Reading side-chain swaps in a minibinder interface

The binder covers a surface of strands and loops, with hydrophobic side chains flanked by charged ones, on a gamma-butyrobetaine hydroxylase-like N-terminal domain-containing protein from Pseudomonadota.

Target sequence: MNPVPSEIRLSSARDMLTLTFSEHVYELSAEYLRVCSPSAEVRGHGGDWKTIAGKKSVRITAIKPVGHYAVCLHFSDGHRSGIYSWEVLYDLAQHHEQYWQRYLHALNDQELSRE

Starting minibinder, 94 residues: NEKEKELEKLTEKYNKQAEKFLKVLEKLIKVAKKDEKKYEKLKKELEKEEKKLDKYAEEAFDYIIEQGEGFRFDLKLYFDIQKAEDELEEILKQ

Here is the predicted structure of the unmutated complex.
């Protein structure tokens, strides 16, 4: 059974989402959530996720429930097509280092920037 | 503090609505594949209660966006709802 968060907290700067799953606390930046978005823009092709550059300063501007299994996160760059199920959020939290380093390497390989 | 008290009120409002939603789900399970007319009536009731649940969740999340606070889930209630939905889906497959 996939865990559900016991708490969701947003930083005052709106740039960090903190999720508590059971006894573990995970901090996921808005940038990380944006570039790993479960949207057609990032994931709609199968295979590797599309590299999305220039998102270092993105913030979360809204959290909209989608049923009781997911949230839709709206970002300051206008992106709002990602629906983050609790399962997706848990996967992103557990594999943060792996996905983040993969993203950074992809940026470097394509001569792109987080700026 | 006042922010924590307001978030607790929003959380309680959500949890009370989640209990109502669960009770309708439990009624649906009892009549699934046994009484089509009653099932359809309860399905409409479930949709109405889900809209309220979504509204209350949105109110809590809007407060989080405005104030930078946290929303706490009642895990037992959430798992009870998930379990009931899974049971209903399994019955409907038969």
């Amino acid at each position: 059974m996939n865990p559900v968060p016991s708490e969701i907290r947003l930083s005052s700067a709106r740039d960090m989402l903190t999720l508590t799953f059971s006894e573990h606390v995970y901090e996921l930046s808005a940038e990380y959530l944006r570039v790993c978005s479960p949207s057609a823009e990032v994931r709609g092709h199968g295979g590797d996720w599309k590299t999305i550059a220039g998102k270092k300063s993105v913030r979360i501007t809204a959290i909209k429930p989608v049923g009781h299994y997911a949230v839709c996160l709206h970002f300051s760059d206008g992106h709002r097509s990602g629906i983050y199920s609790w399962e997706v959020l848990y996967d992103l939290a557990q594999h943060h280092e792996q996905y983040w380093q993969r993203y950074l390497h992809a940026l470097n390989d394509q001569e792109l920037s987080r700026e | 503090n006042e922010k924590e008290k307001e978030l607790e009120k929003l959380t309680e409002k959500y949890n009370k609505q989640a209990e109502k939603f669960l009770k309708v789900l439990e009624k649906l399970i009892k009549v699934a594949k046994k009484d089509e007319k009653k099932y359809e009536k309860l399905k409409k009731e479930l949709e109405k209660e889900e809209k309220k649940l979504d509204k209350y969740a949105e109110e809590a999340f809007d407060y989080i966006i405005e104030q930078g606070e946290g929303f706490r889930f009642d895990l037992k209630l959430y798992f009870d709802i998930q379990k009931a939905e899974d049971e209903l889906e399994e019955i409907l497959k038969q």

All structures and binding effects here are computed, not measured. Each variant makes one or more swaps in the binder and is compared with the working design, the best one so far.

1. Problem: What's the likely effect of I65K? Solution: Likely a large loss in binding. On the binder's second helix, I65 rests against target L10, T61, A62 and I63. Lysine leaves no reliable model of the complex, perhaps because this largely nonpolar patch accommodates charge poorly.

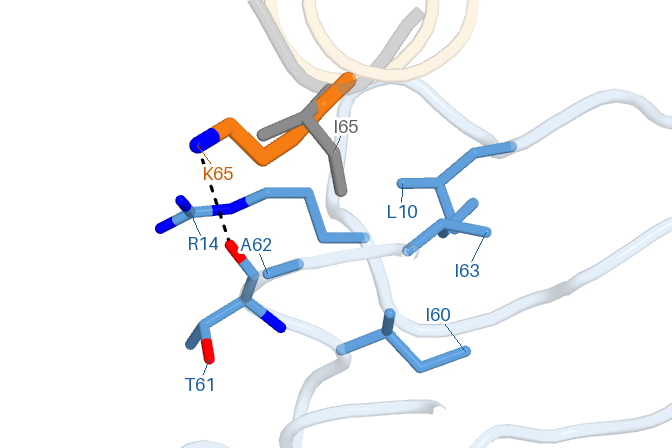
I65K, with the old side chain gray, the new one orange, and target L10, R14 and I60 to I63 blue. Each close-up shows one of several predicted models, with close polar atoms joined by dashes; the text follows the consensus of the predictions, so the two can differ.

2. Problem: Can you tell me whether I65H improves or worsens binding? Solution: It is predicted to worsen it. The binder's placement becomes uncertain, suggesting that a polar ring is a poor substitute for isoleucine against target L10 and I63.

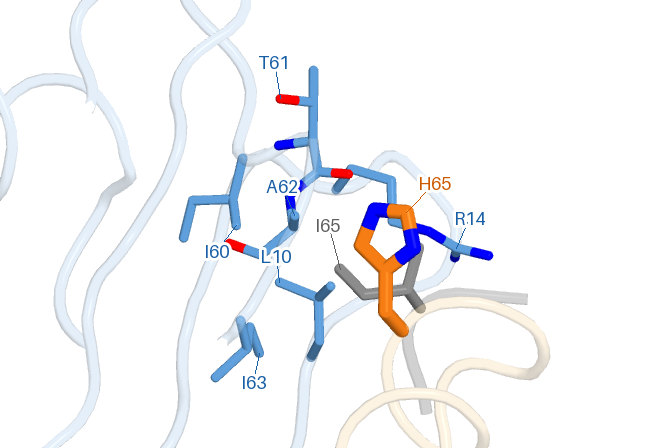
I65H beside target L10, A62 and I63.

3. Problem: In your opinion, does F61I+Y78M push affinity up or down? Solution: Far down, by prediction. Binder F61, on the second helix, meets target I8, I63, P65 and V71, while Y78, on the third, meets target V4, Y69 and W86. Without both rings, no dependable arrangement emerges. Lost packing is plausible, but neither swap can be blamed alone.

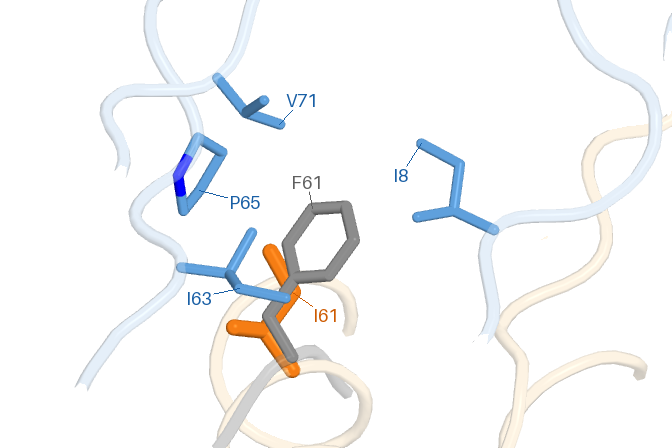
F61I among target I8, I63, P65 and V71.

4. Problem: Is F61M something I'd regret ordering? Solution: Not really; predicted binding is about unchanged. Methionine keeps target I63 and P65 but gives up I8 and V71. A flexible hydrophobic chain apparently suffices, though the working design retains F61.

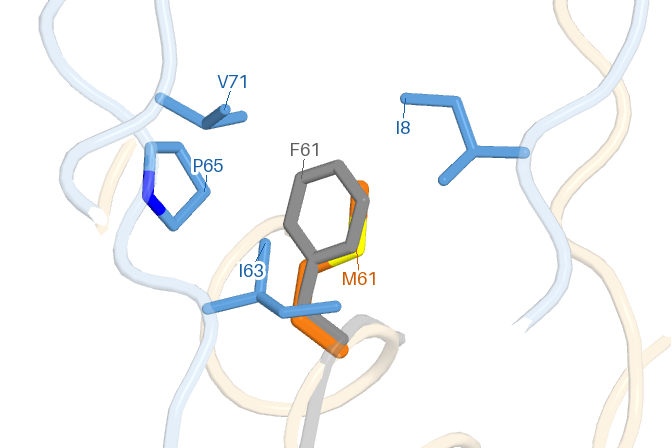
F61M among target I8, I63, P65 and V71.

5. Problem: What's the likely effect of F21H? Solution: Likely a loss in binding. F21, on the binder's first helix, leans on target H68, which histidine only grazes. Binder I64 and E69 also lose contact with target L10. The larger, nonpolar ring may seat the binder better.

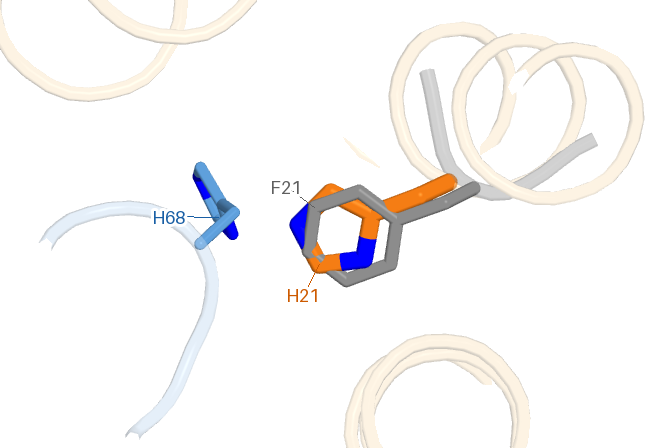
F21H beside target H68.

6. Problem: Does I65E improve or worsen binding? Solution: It is expected to worsen it. With glutamate, the complex cannot be modelled with confidence. Target R14 is nearby, but any attraction probably fails to repay the cost of placing a charge against target L10 and I63.

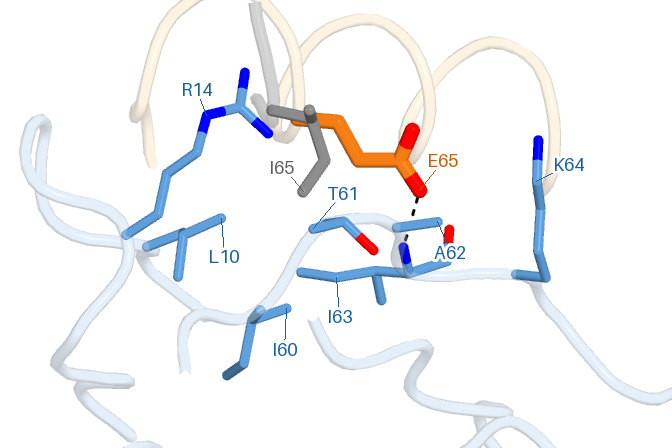
I65E near target L10, R14, I63 and K64.

7. Problem: Would you say I65V pushes affinity up or down? Solution: Sharply up, in the prediction. Valine keeps target L10, A62 and I63 and the backbone hydrogen bond to target R14, while letting go of T61. Still branched and nonpolar but one carbon smaller, it may fit more comfortably; the contacts alone don't explain so large a gain. I65V enters the working design.

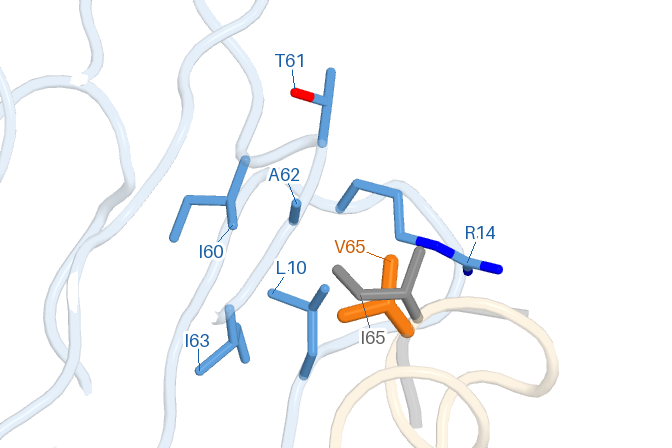
I65V beside target L10, R14, A62 and I63.

8. Problem: Would I regret ordering E58W? Solution: Probably; predicted binding gets worse. On the second helix, binder E58 lies against target K64 and P65 and forms a salt bridge with that lysine. Tryptophan touches both and adds a hydrogen bond to the P65 backbone, which seemingly cannot replace the charge pair.

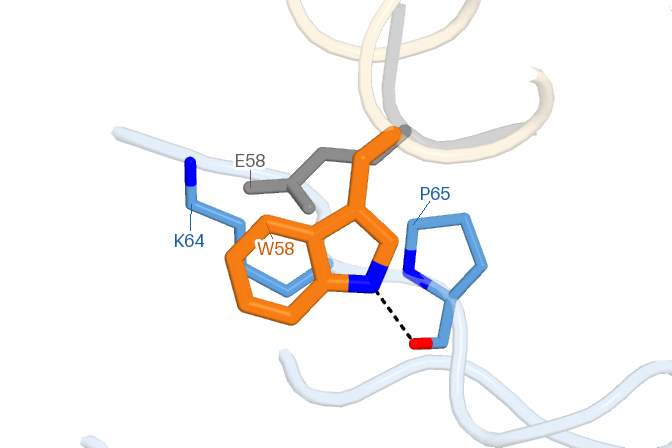
E58W beside target K64 and P65.

9. Problem: What's the likely effect of V65A+Y78L? Solution: Likely a large loss in binding. Alanine keeps the backbone hydrogen bond to target R14 but no longer reaches L10, A62 or I63. Leucine keeps target V4 and loses Y69. An underfilled patch at binder position 65 is a reasonable suspect, though the swaps are not tested separately.

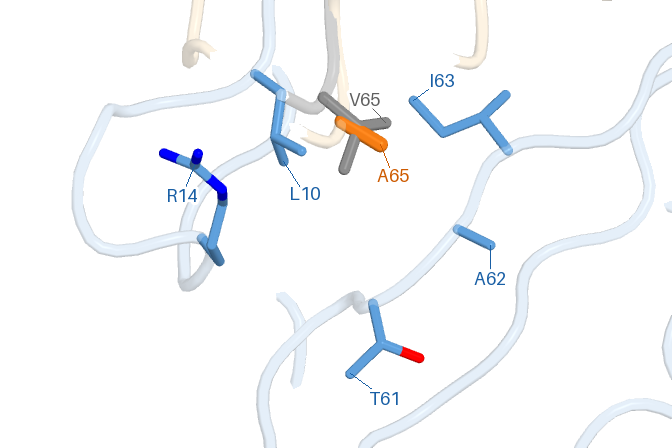
V65A beside target L10, R14, A62 and I63.

10. Problem: Can you tell whether F71Y improves or worsens binding? Solution: Neither; the prediction looks neutral. This binder loop residue pairs with target I8 through a backbone hydrogen bond both before and after, so the added hydroxyl probably has little to do. F71 stays.

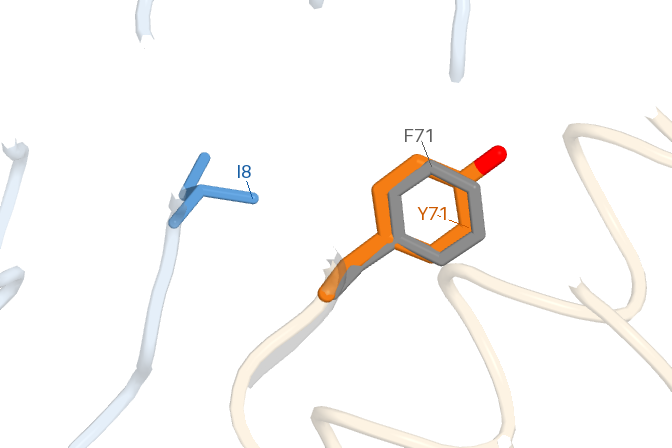
F71Y beside target I8.

11. Problem: Do you think D74P pushes affinity up or down? Solution: Up, as computed. Neither side chain at this binder strand position touches the target steadily, although neighbouring F73 gains contact with target E7. Proline restricts the backbone and may hold this stretch in a shape suited to binding. D74P is carried forward.

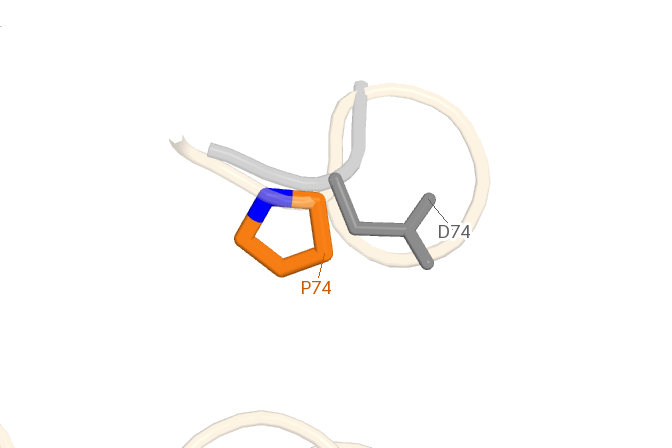
D74P, with no target residue close enough to draw.

12. Problem: Is D54V+Y78L something I'd regret ordering? Solution: No, it improves predicted binding, and both swaps join the working design. On the second helix, valine keeps aspartate's contact with target G67 and adds P65. Binder Y78 at this stage touches target V4, H68 and Y69 and hydrogen-bonds to the H68 backbone; leucine instead nestles against target V4, P5 and W86. Both changes plausibly improve hydrophobic packing, but neither earns sole credit. Y78L's presence here strengthens the suspicion of V65A in variant 9.

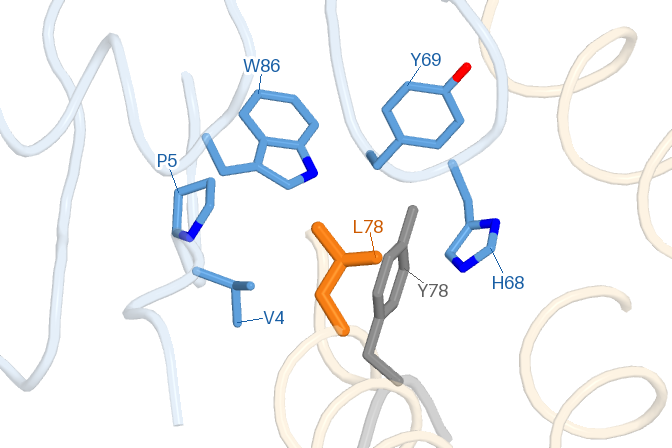
Y78L among target V4, P5, H68, Y69 and W86.

13. Problem: What's the likely effect of E85Q? Solution: Likely a loss in binding. On the binder's third helix, glutamine preserves the hydrogen bond to target H68, but its packing shifts from H68 to target Y69. A charged carboxylate may be the better partner for that histidine.

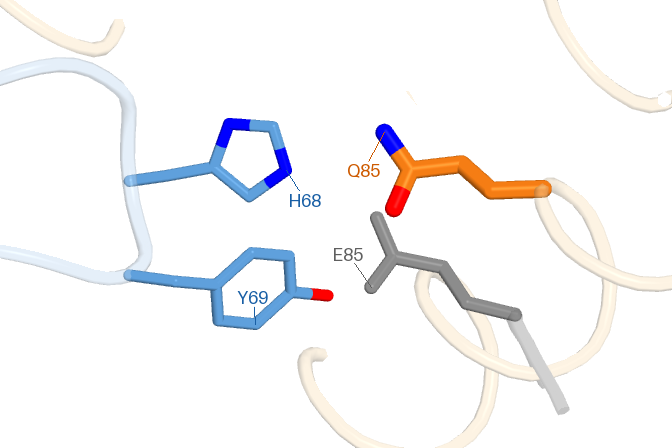
E85Q beside target H68 and Y69.

14. Problem: Does A57L+D62P improve or worsen binding? Solution: It is predicted to worsen it greatly. Leucine adds target H68 to alanine's contact with P65, but proline removes the salt bridge from binder D62 to target K64, and binder E58 loses its bridge too. Proline may also distort the second helix, although its share of the loss is not isolated.

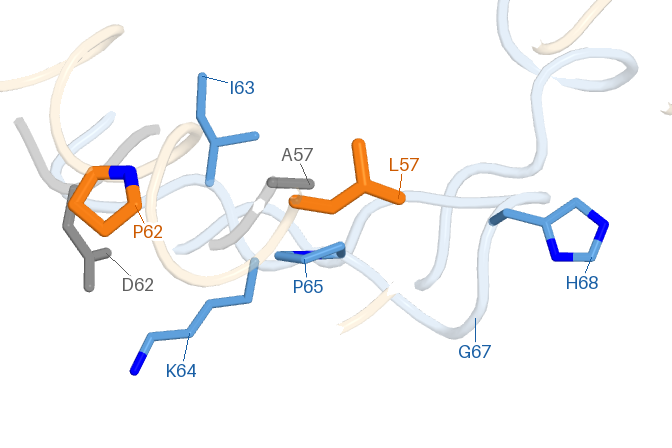
A57L+D62P near target K64, P65 and H68.

15. Problem: In your view, does F61R push affinity up or down? Solution: Steeply down, as modelled. Arginine replaces the ring lying on target I8, I63, P65 and V71, and no trustworthy binding position is found. Burying a charge among these nonpolar residues is probably too costly.

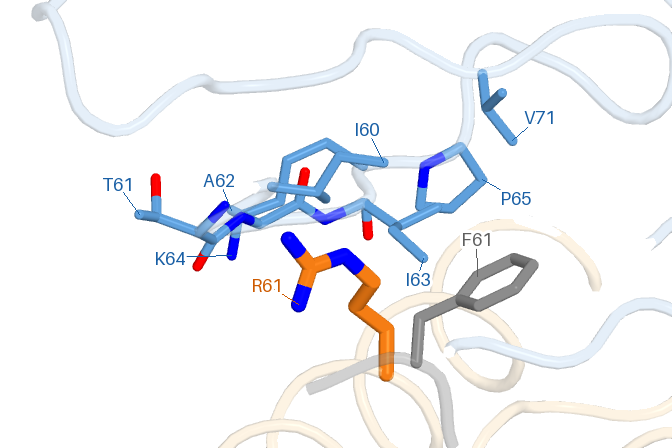
F61R laid onto the earlier design's pose, near target I63, P65 and V71.

16. Problem: Would I regret ordering F71Q? Solution: Not really; expected binding is about the same. In this background, both phenylalanine and glutamine merely brush target I8, R9 and L10, again suggesting that this side chain contributes little. The swap is not kept.

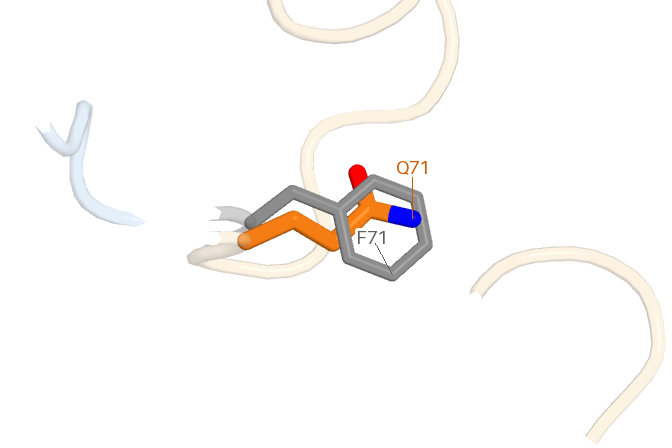
F71Q, with no target residue near enough to draw.

The best design overall carries D54V+I65V+D74P+Y78L and is predicted to bind far better than the start, with a confidently modelled interface.

Final sequence: NEKEKELEKLTEKYNKQAEKFLKVLEKLIKVAKKDEKKYEKLKKELEKEEKKLVKYAEEAFDYIVEQGEGFRFPLKLLFDIQKAEDELEEILKQ

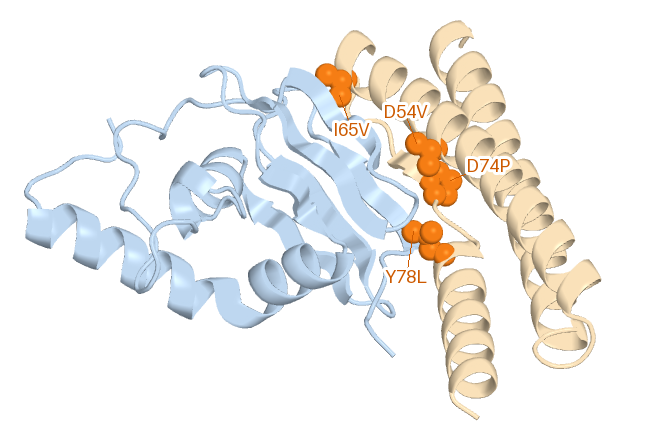
The final complex, with the target pale blue, the binder pale orange and the side chains changed from the start as orange spheres.

The predictions favor a hydrophobic centre on the binder's second helix: valine at 65 against target L10, A62 and I63, and phenylalanine at 61 against target I63 and P65, with methionine tolerated there. Binder V54 and L78, favored as a pair, extend the nonpolar contact to target P65, P5 and W86.

Around that centre, they favor acidic binder residues at 58 and probably 62 facing target K64, and binder F21 and E85 beside target H68. Proline suits binder position 74, next to residues that pair backbones with a target strand, while position 71 is permissive. The things to avoid are charged or polar side chains at binder position 65, arginine at 61 and, on evidence from paired swaps only, alanine at 65 and proline within the second helix.